Designing a minibinder for a TITAN-like protein

The target was a TITAN-like protein from Lamiales.

Target sequence: MADQFQKKRPNPNNNKNAKKKNSEQHEFEFCQVCKLNHNKGRRHIYFPSHKNSLSSLLMRFQSKLSDVKFFVKTPIILRPEHADRSCLWCIFCDCDILELDSTFACGNAIRHLASEEHWKRVKGFMWKHGGEKDRVDSFRISEADFAKVNFELRS

Starting binder: QIEKLQEEIQKVQEQLEEVKDKQQSAIFALLMLIQLLDEKDDDDDDDTKKKKKKARKMIKELRKITAKFRKKLKAKLKKLEKKLAKAEDN

In silico complex, binder last:
């Protein structure tokens, strides 16, 4: 099931007009992690600035995930007056997750973070940007945890 | 010159993303606090009502401060982009 309450963030800078310079240079591309237009191909993931930006993004996401996971364990009905301003950014899917029409606090965030699409996006993101492959599960909610939330609501 | 301007633009873009991310996360945490206080509650508890009112005030102030800061960063970004375009035409 697709995340129907997502709003995709616009790409703030995408410079496609860079010229090739020599035989070892790659075409210019934009890195969403460090906001760099570069022609270094895969080598850019070893730059200290890229590693620092990646670490910052992942650390902020871990903090968000921890907050959301509290509501997996403690389901609370979401009052409509709280929904219209509640959103979280997912760097892996490049979207804002909105809680409009959600029944439970963090309901849409939990569903997104448990989804197969999110899991695939985390895997691709870590590969592309040089993240540790064995940490993929630390940026998602397991299907077992998601099923537990639904079970608590039905019982 | 061009390279320096590109680096400054990169830094401002990262600041804009970080500010928005941190603001969203802080508001999310304050809304979670309000929801937890609502679950505890008893509308007759003056202490709980004061905490919820304070949290709502903090959300309002955070939005105001962040909007002002983001406006400054967007203006800086626009100015840098104009300088870059001028430098690239010369």
């Amino acid at each position: 099931m697709a995340d129907q309450f997502q709003k995709k963030r616009p790409n703030p800078n995408n410079n496609k007009n860079a010229k090739k310079k020599n035989s070892e240079q790659h075409e210019f591309e934009f890195c969403q992690v460090c906001k760099l237009n570069h022609n270094k191909g895969r080598r850019h993931i070893y730059f200290p600035s890229h590693k620092n930006s990646l670490s910052s993004l992942l650390m902020r996401f871990q903090s968000k995930l921890s907050d959301v996971k509290f509501f997996v364990k403690t389901p609370i009905i979401l009052r409509p007056e709280h929904a219209d301003r509640s959103c979280l950014w997912c760097i892996f899917c490049d979207c804002d997750i909105l809680e409009l029409d959600s029944t439970f606090a963090c309901g849409n965030a939990i569903r997104h973070l448990a989804s197969e699409e999110h899991w695939k996006r985390v895997k691709g993101f870590m590969w592309k940007h040089g993240g540790e492959k064995d940490r993929v599960d630390s940026f998602r909610i397991s299907e077992a945890d998601f099923a537990k939330v639904n079970f608590e609501l039905r019982s | 010159q061009i390279e320096k301007l590109q680096e400054e633009i990169q830094k401002v873009q990262e600041q804009l993303e970080e500010v928005k991310d941190k603001q969203q996360s802080a508001i999310f945490a304050l809304l979670m606090l309000i929801q937890l206080l609502d679950e505890k509650d008893d509308d007759d508890d003056d202490d709980t009502k004061k905490k919820k009112k304070k949290a709502r005030k903090m959300i309002k102030e955070l939005r105001k401060i962040t909007a002002k800061f983001r406006k400054k960063l967007k203006a800086k970004l626009k100015k840098l982009e104009k300088k870059l375009a001028k430098a690239e035409d010369n």

None of these binders was made or tested, so every structure and binding effect below is a prediction.

The first candidate carried K20D and F28W. According to the prediction, it bound far worse than the starting design, which remained the template, the best design so far. Binder K20 had formed a salt bridge with target D96, while binder F28 had rested against target D67, V68, L88 and C106. The candidate could not be placed reliably on the target. Aspartate may have repelled D96, or tryptophan may have been too bulky.

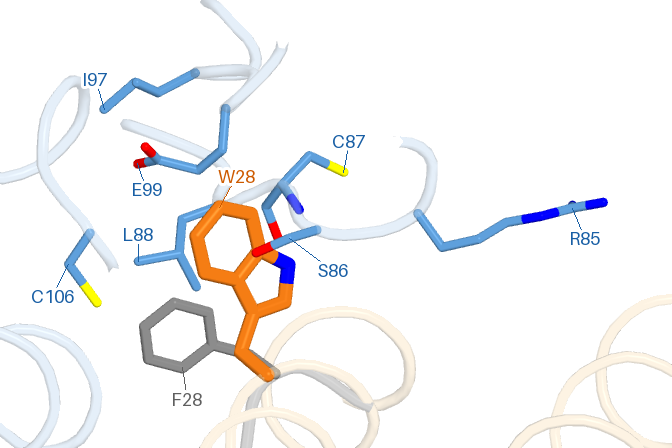
F28W overlaid on the template's pose near target C87, L88 and C106, with the old side chain gray, the new one orange and target residues blue. The close-ups each come from a single predicted structure, whose polar contacts are dashed; the description keeps to bonds found in a majority of the models.

The candidate with D21M and F28I looked like a much worse binder in the model, and was dropped. Binder D21 had formed salt bridges with target R60 and K64, which uncharged methionine cannot do. Isoleucine replaced the flat ring beside target V68 and L88 with a smaller, branched group. No dependable pose emerged, and either change could have been responsible.

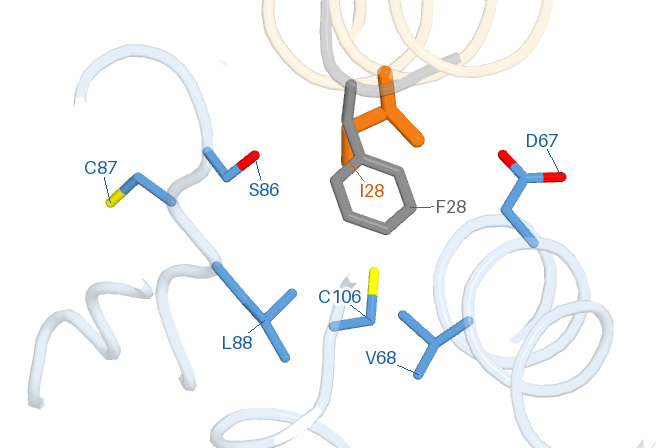
F28I beside target D67, V68, L88 and C106.

The predicted effect of E14F with R63H was stronger binding. On the binder's first helix, E14 had hydrogen-bonded to target S53, whereas phenylalanine lay against target C34, K35 and S53. On the second helix, R63 had only grazed target R85, and histidine settled against it. Broader packing plausibly helped, but the whole binder also shifted, so neither change could take the credit alone. This candidate became the template.

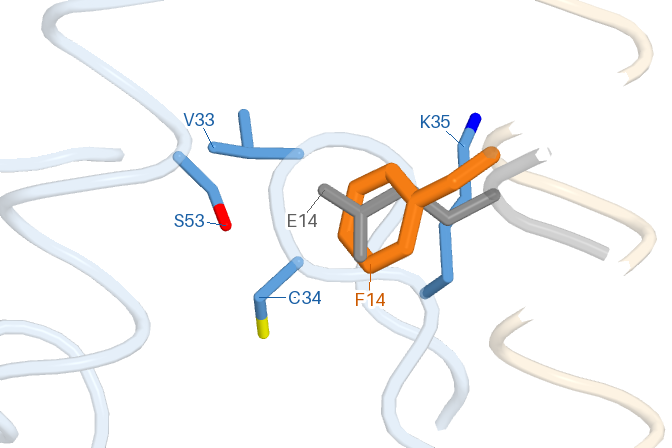
E14F beside target C34, K35 and S53.

By the model's reckoning, I27K made a weaker binder than the template. Like the isoleucine before it, lysine touched target R85, and it added a hydrogen bond to that residue's backbone. However, binder I59 lost its contact with R85. Placing a positive charge beside an arginine may have cost more than the new bond repaid. The isoleucine stayed.

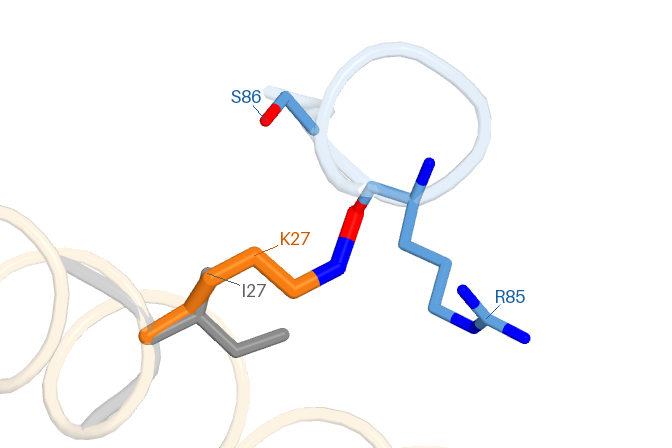
I27K beside target R85 and S86.

For E88S, the computed verdict was that binding held about steady. This position, near the end of the binder's second helix, made no lasting target contact with either side chain. A few contacts moved elsewhere, and the template was kept.

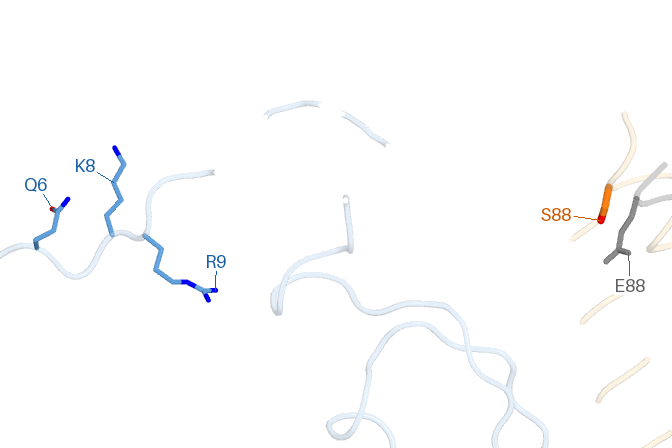
E88S with target Q6, K8 and R9.

Modeling suggested that with F14T and D21Y the binder lost much of its affinity. Threonine removed the ring that had covered target C34, K35 and S53, and tyrosine removed the charge that had paired with target R60 and K64. Either loss could have mattered, though there was no trustworthy pose to inspect. Neither change was kept.

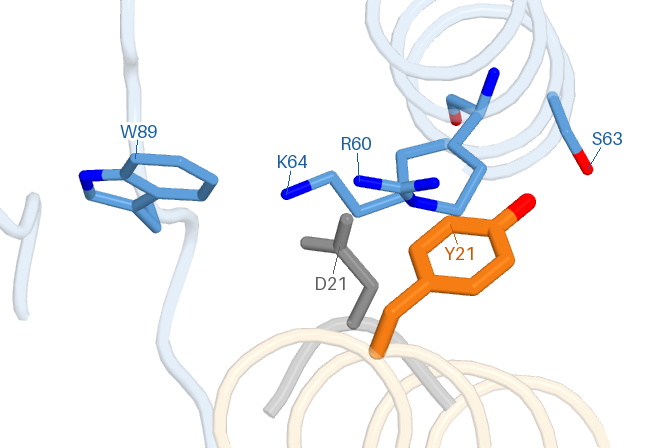
D21Y overlaid on the template's pose near target R60, K64 and W89.

According to the prediction, the candidate with I27G and L31F bound worse than the template. Phenylalanine kept leucine's contacts with target F71 and H82 and added L78, but glycine scarcely reached target R85, where isoleucine had rested. Binder F28 also lost touch with target L88. Glycine tends to destabilize helices, which may have contributed, although the larger ring could also have been at fault. The pair was discarded.

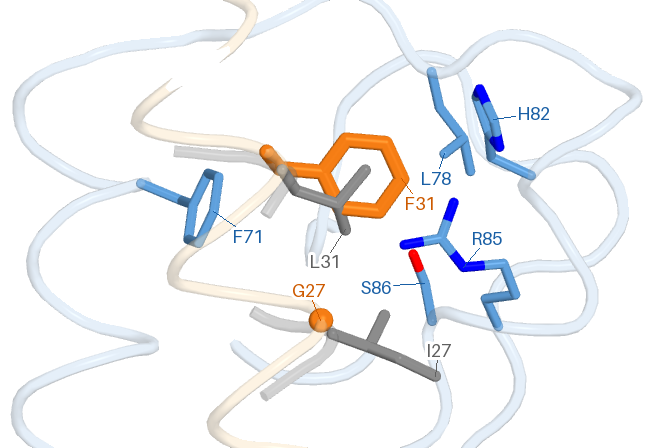
L31F and I27G beside target F71, L78, H82 and R85.

With Q13L and K78A, the modeled binder looked neither better nor worse than the template, which stayed in place. Leucine touched target F30 and K35 just as glutamine had, suggesting that the amide was dispensable. Binder position 78 had no persistent target contact before or after.

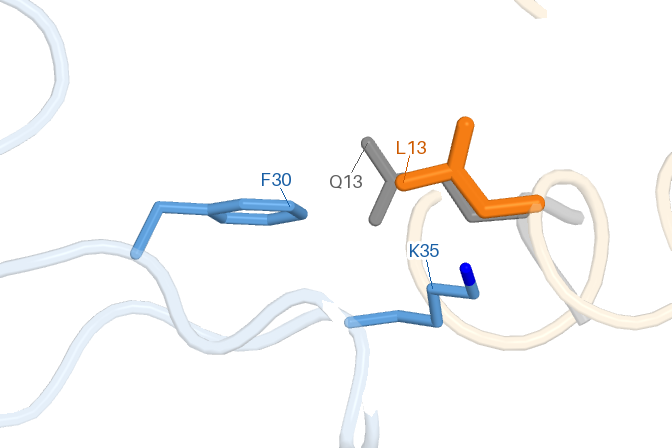
Q13L beside target F30 and K35.

The expected effect of E17Q with M32W was far weaker binding. Binder E17 had made salt bridges with target K35 and R60, and binder M32 had nestled against target D67, F70 and F71. The candidate had no convincing pose and was set aside. Losing the charge was one plausible cause, and putting a rigid double ring in place of flexible methionine was another.

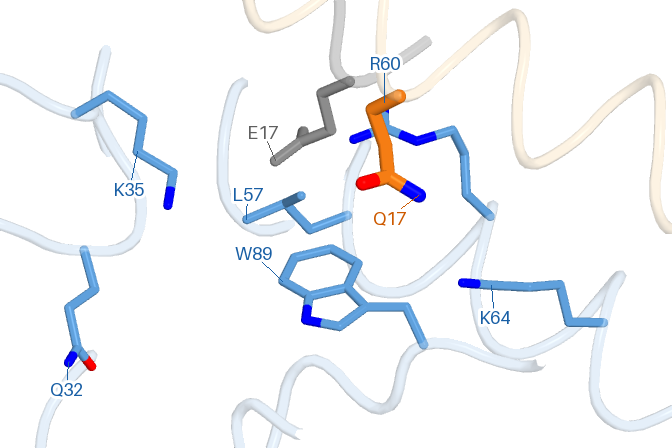
E17Q beside target K35, R60 and W89.

By the model's reckoning, L31Y with M32L gave a weaker binder. Tyrosine kept leucine's contact with target H82 but traded F71 for R85 and S86. At binder position 32, leucine kept target F71 and gained C106, while giving up D67 and F70. Thinner coverage of the target's two phenylalanines may explain the result. The template was unchanged.

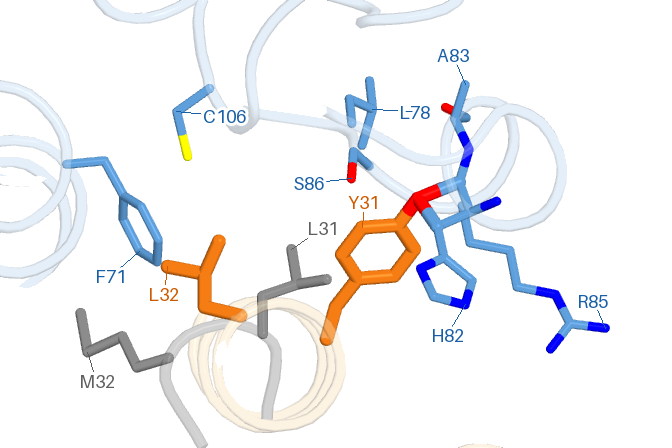
L31Y and M32L beside target F71, H82, R85 and C106.

For E17I, the computed verdict was that binding worsened sharply. Isoleucine still touched target K35 and W89, but the salt bridges to K35 and R60 were gone. Because this change came alone, it was better evidence that binder position 17 needed a negative charge as well as packing. The template kept its glutamate.

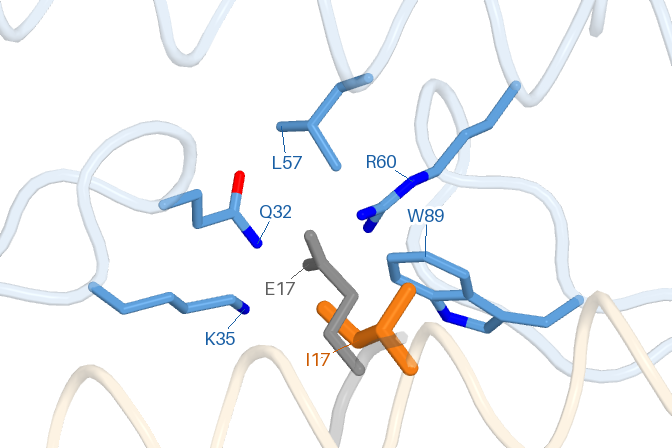
E17I beside target K35, R60 and W89.

Modeling suggested that with D89M the binder roughly retained its affinity. Neither side chain held on to the target from this spot at the tip of the second helix, and the change was not carried forward.

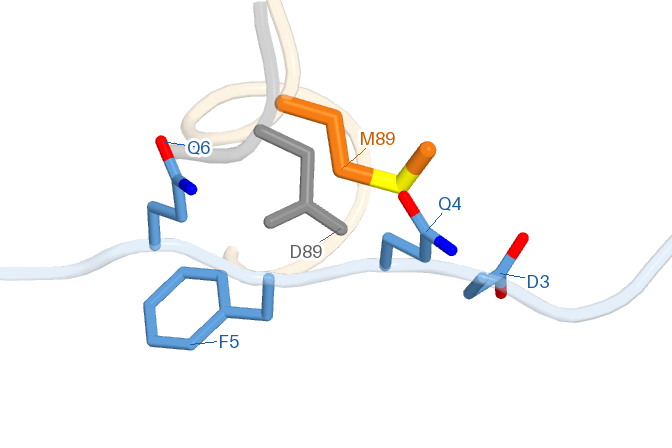
D89M with target D3, Q4, F5 and Q6.

According to the prediction, the candidate with Q24E and A29R bound better than the template. Glutamate turned a hydrogen bond with target K64 into a salt bridge and preserved the contacts with target C87, L88 and W89, although it sat near the target's negative D96. Binder A29 had made no stable contact, whereas arginine reached target S63 with a hydrogen bond and D67 with a salt bridge. Both changes paired opposite charges, so either or both may have helped. This became the template.

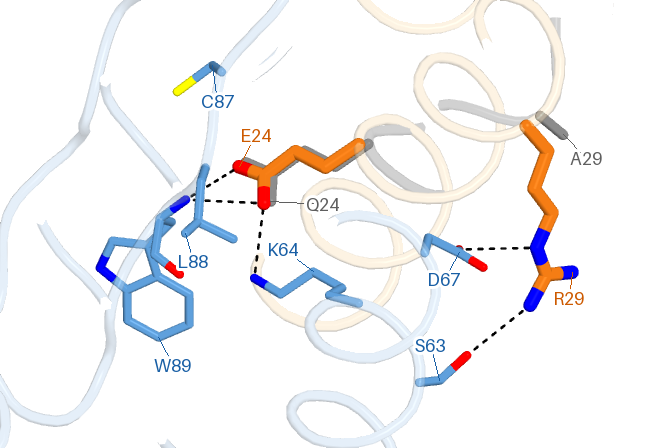
Q24E and A29R beside target S63, K64, D67 and W89.

The candidate with Q13K and Q35W looked like a far worse binder in the model. Binder Q13 had leaned on target F30 and K35, but lysine only brushed K35, perhaps repelled by it. Binder Q35 had touched target F70, T74 and I76, while tryptophan lay against F71, L78, H82, S86 and A105. The binder shifted, possibly to make room for the ring, and its F14 lost target C34. Both changes were dropped.

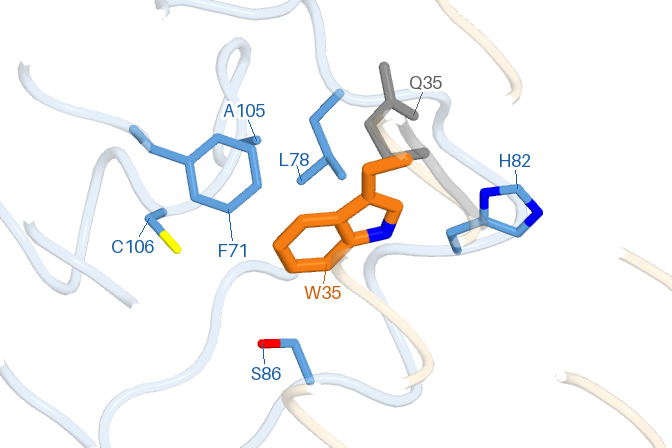
Q35W near target F71, L78, H82 and A105, with the template overlaid on the candidate's pose.

The predicted effect of E17D was stronger binding. The shorter acid kept the salt bridge to target K35 and the contact with W89, but gave up the bridge to R60. Elsewhere, binder D21 regained target W89, and binder K60 met target R85. Read alongside E17I, this suggested that K35 was the essential charge partner and that aspartate allowed a snugger fit. This candidate became the template.

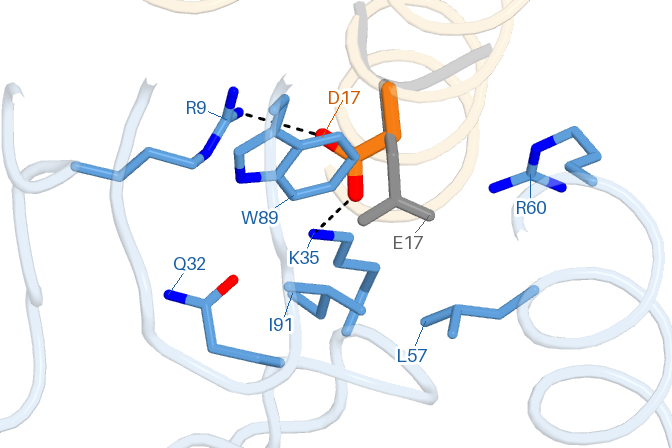
E17D beside target K35, R60 and W89.

By the model's reckoning, E24Y with H63Y made a much weaker binder, and the template stood. Binder E24 had paired with target K64, touched C87, L88 and W89, and hydrogen-bonded to the W89 backbone. Tyrosine there merely grazed C87, and the pose moved. At binder position 63, both histidine and tyrosine touched target R85. The contacts pointed toward position 24, although the changes were not tried separately.

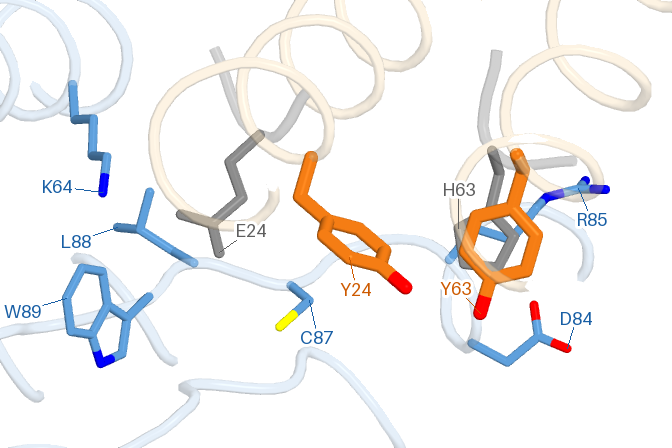
E24Y and H63Y beside target K64, R85, C87 and W89.

For E24R with R29H, the computed verdict was that binding worsened greatly. Arginine reversed the charge that had faced target K64, while histidine, shorter and mostly neutral, was unlikely to preserve the salt bridge to target D67. These explanations remained inferences, since no reliable pose was found. Neither change was kept.

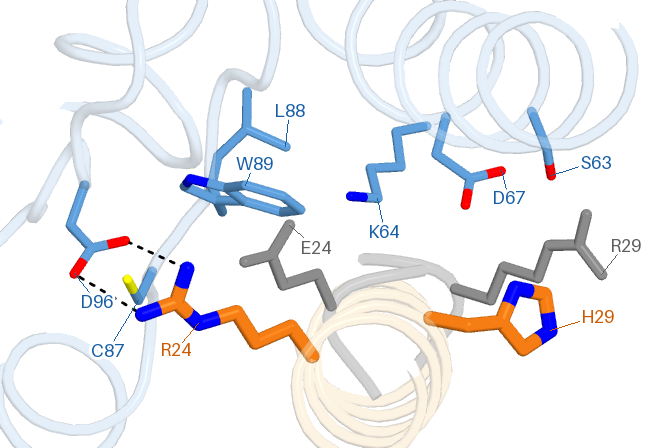
E24R and R29H beside target S63, K64, D67 and W89.

The best design overall carried E14F, E17D, Q24E, A29R and R63H. It was predicted to bind far better than the starting design, with a confidently modeled interface.

Final binder: QIEKLQEEIQKVQFQLDEVKDKQESAIFRLLMLIQLLDEKDDDDDDDTKKKKKKARKMIKELHKITAKFRKKLKAKLKKLEKKLAKAEDN

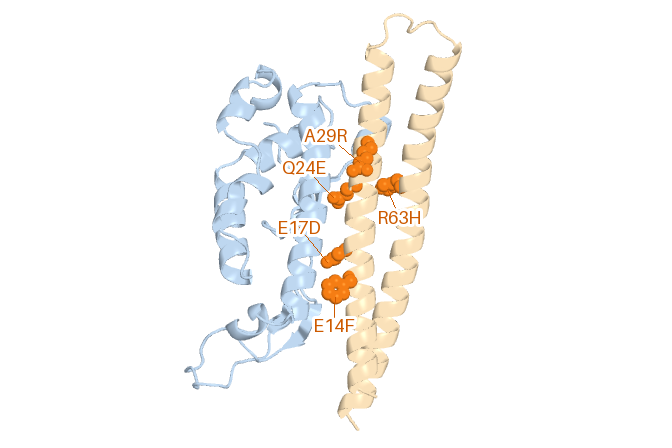
The final complex, with the target pale blue, the binder pale orange and side chains that differ from the start as orange spheres.

For this target, the predictions favored a first helix with well-matched charges. That meant acids at binder positions 17, 21 and 24 facing target K35, R60 and K64, with aspartate preferred at 17. It also meant lysine at 20 facing target D96 and arginine at 29 facing target D67. The favored packing came from binder F14 against target C34 and K35, binder F28 against target V68 and L88, and binder L31 and M32 around target F71. Binder I27, I59 and H63 gathered around target R85.

The predictions argued most directly against replacing the acid at binder position 17 with a hydrophobic side chain, and against lysine at 27. Paired changes also cautioned against removing the other matched charges or introducing larger rings at 28, 31, 32 and 35. The changes at binder positions 78, 88 and 89, outside the interface, offered no predicted gain.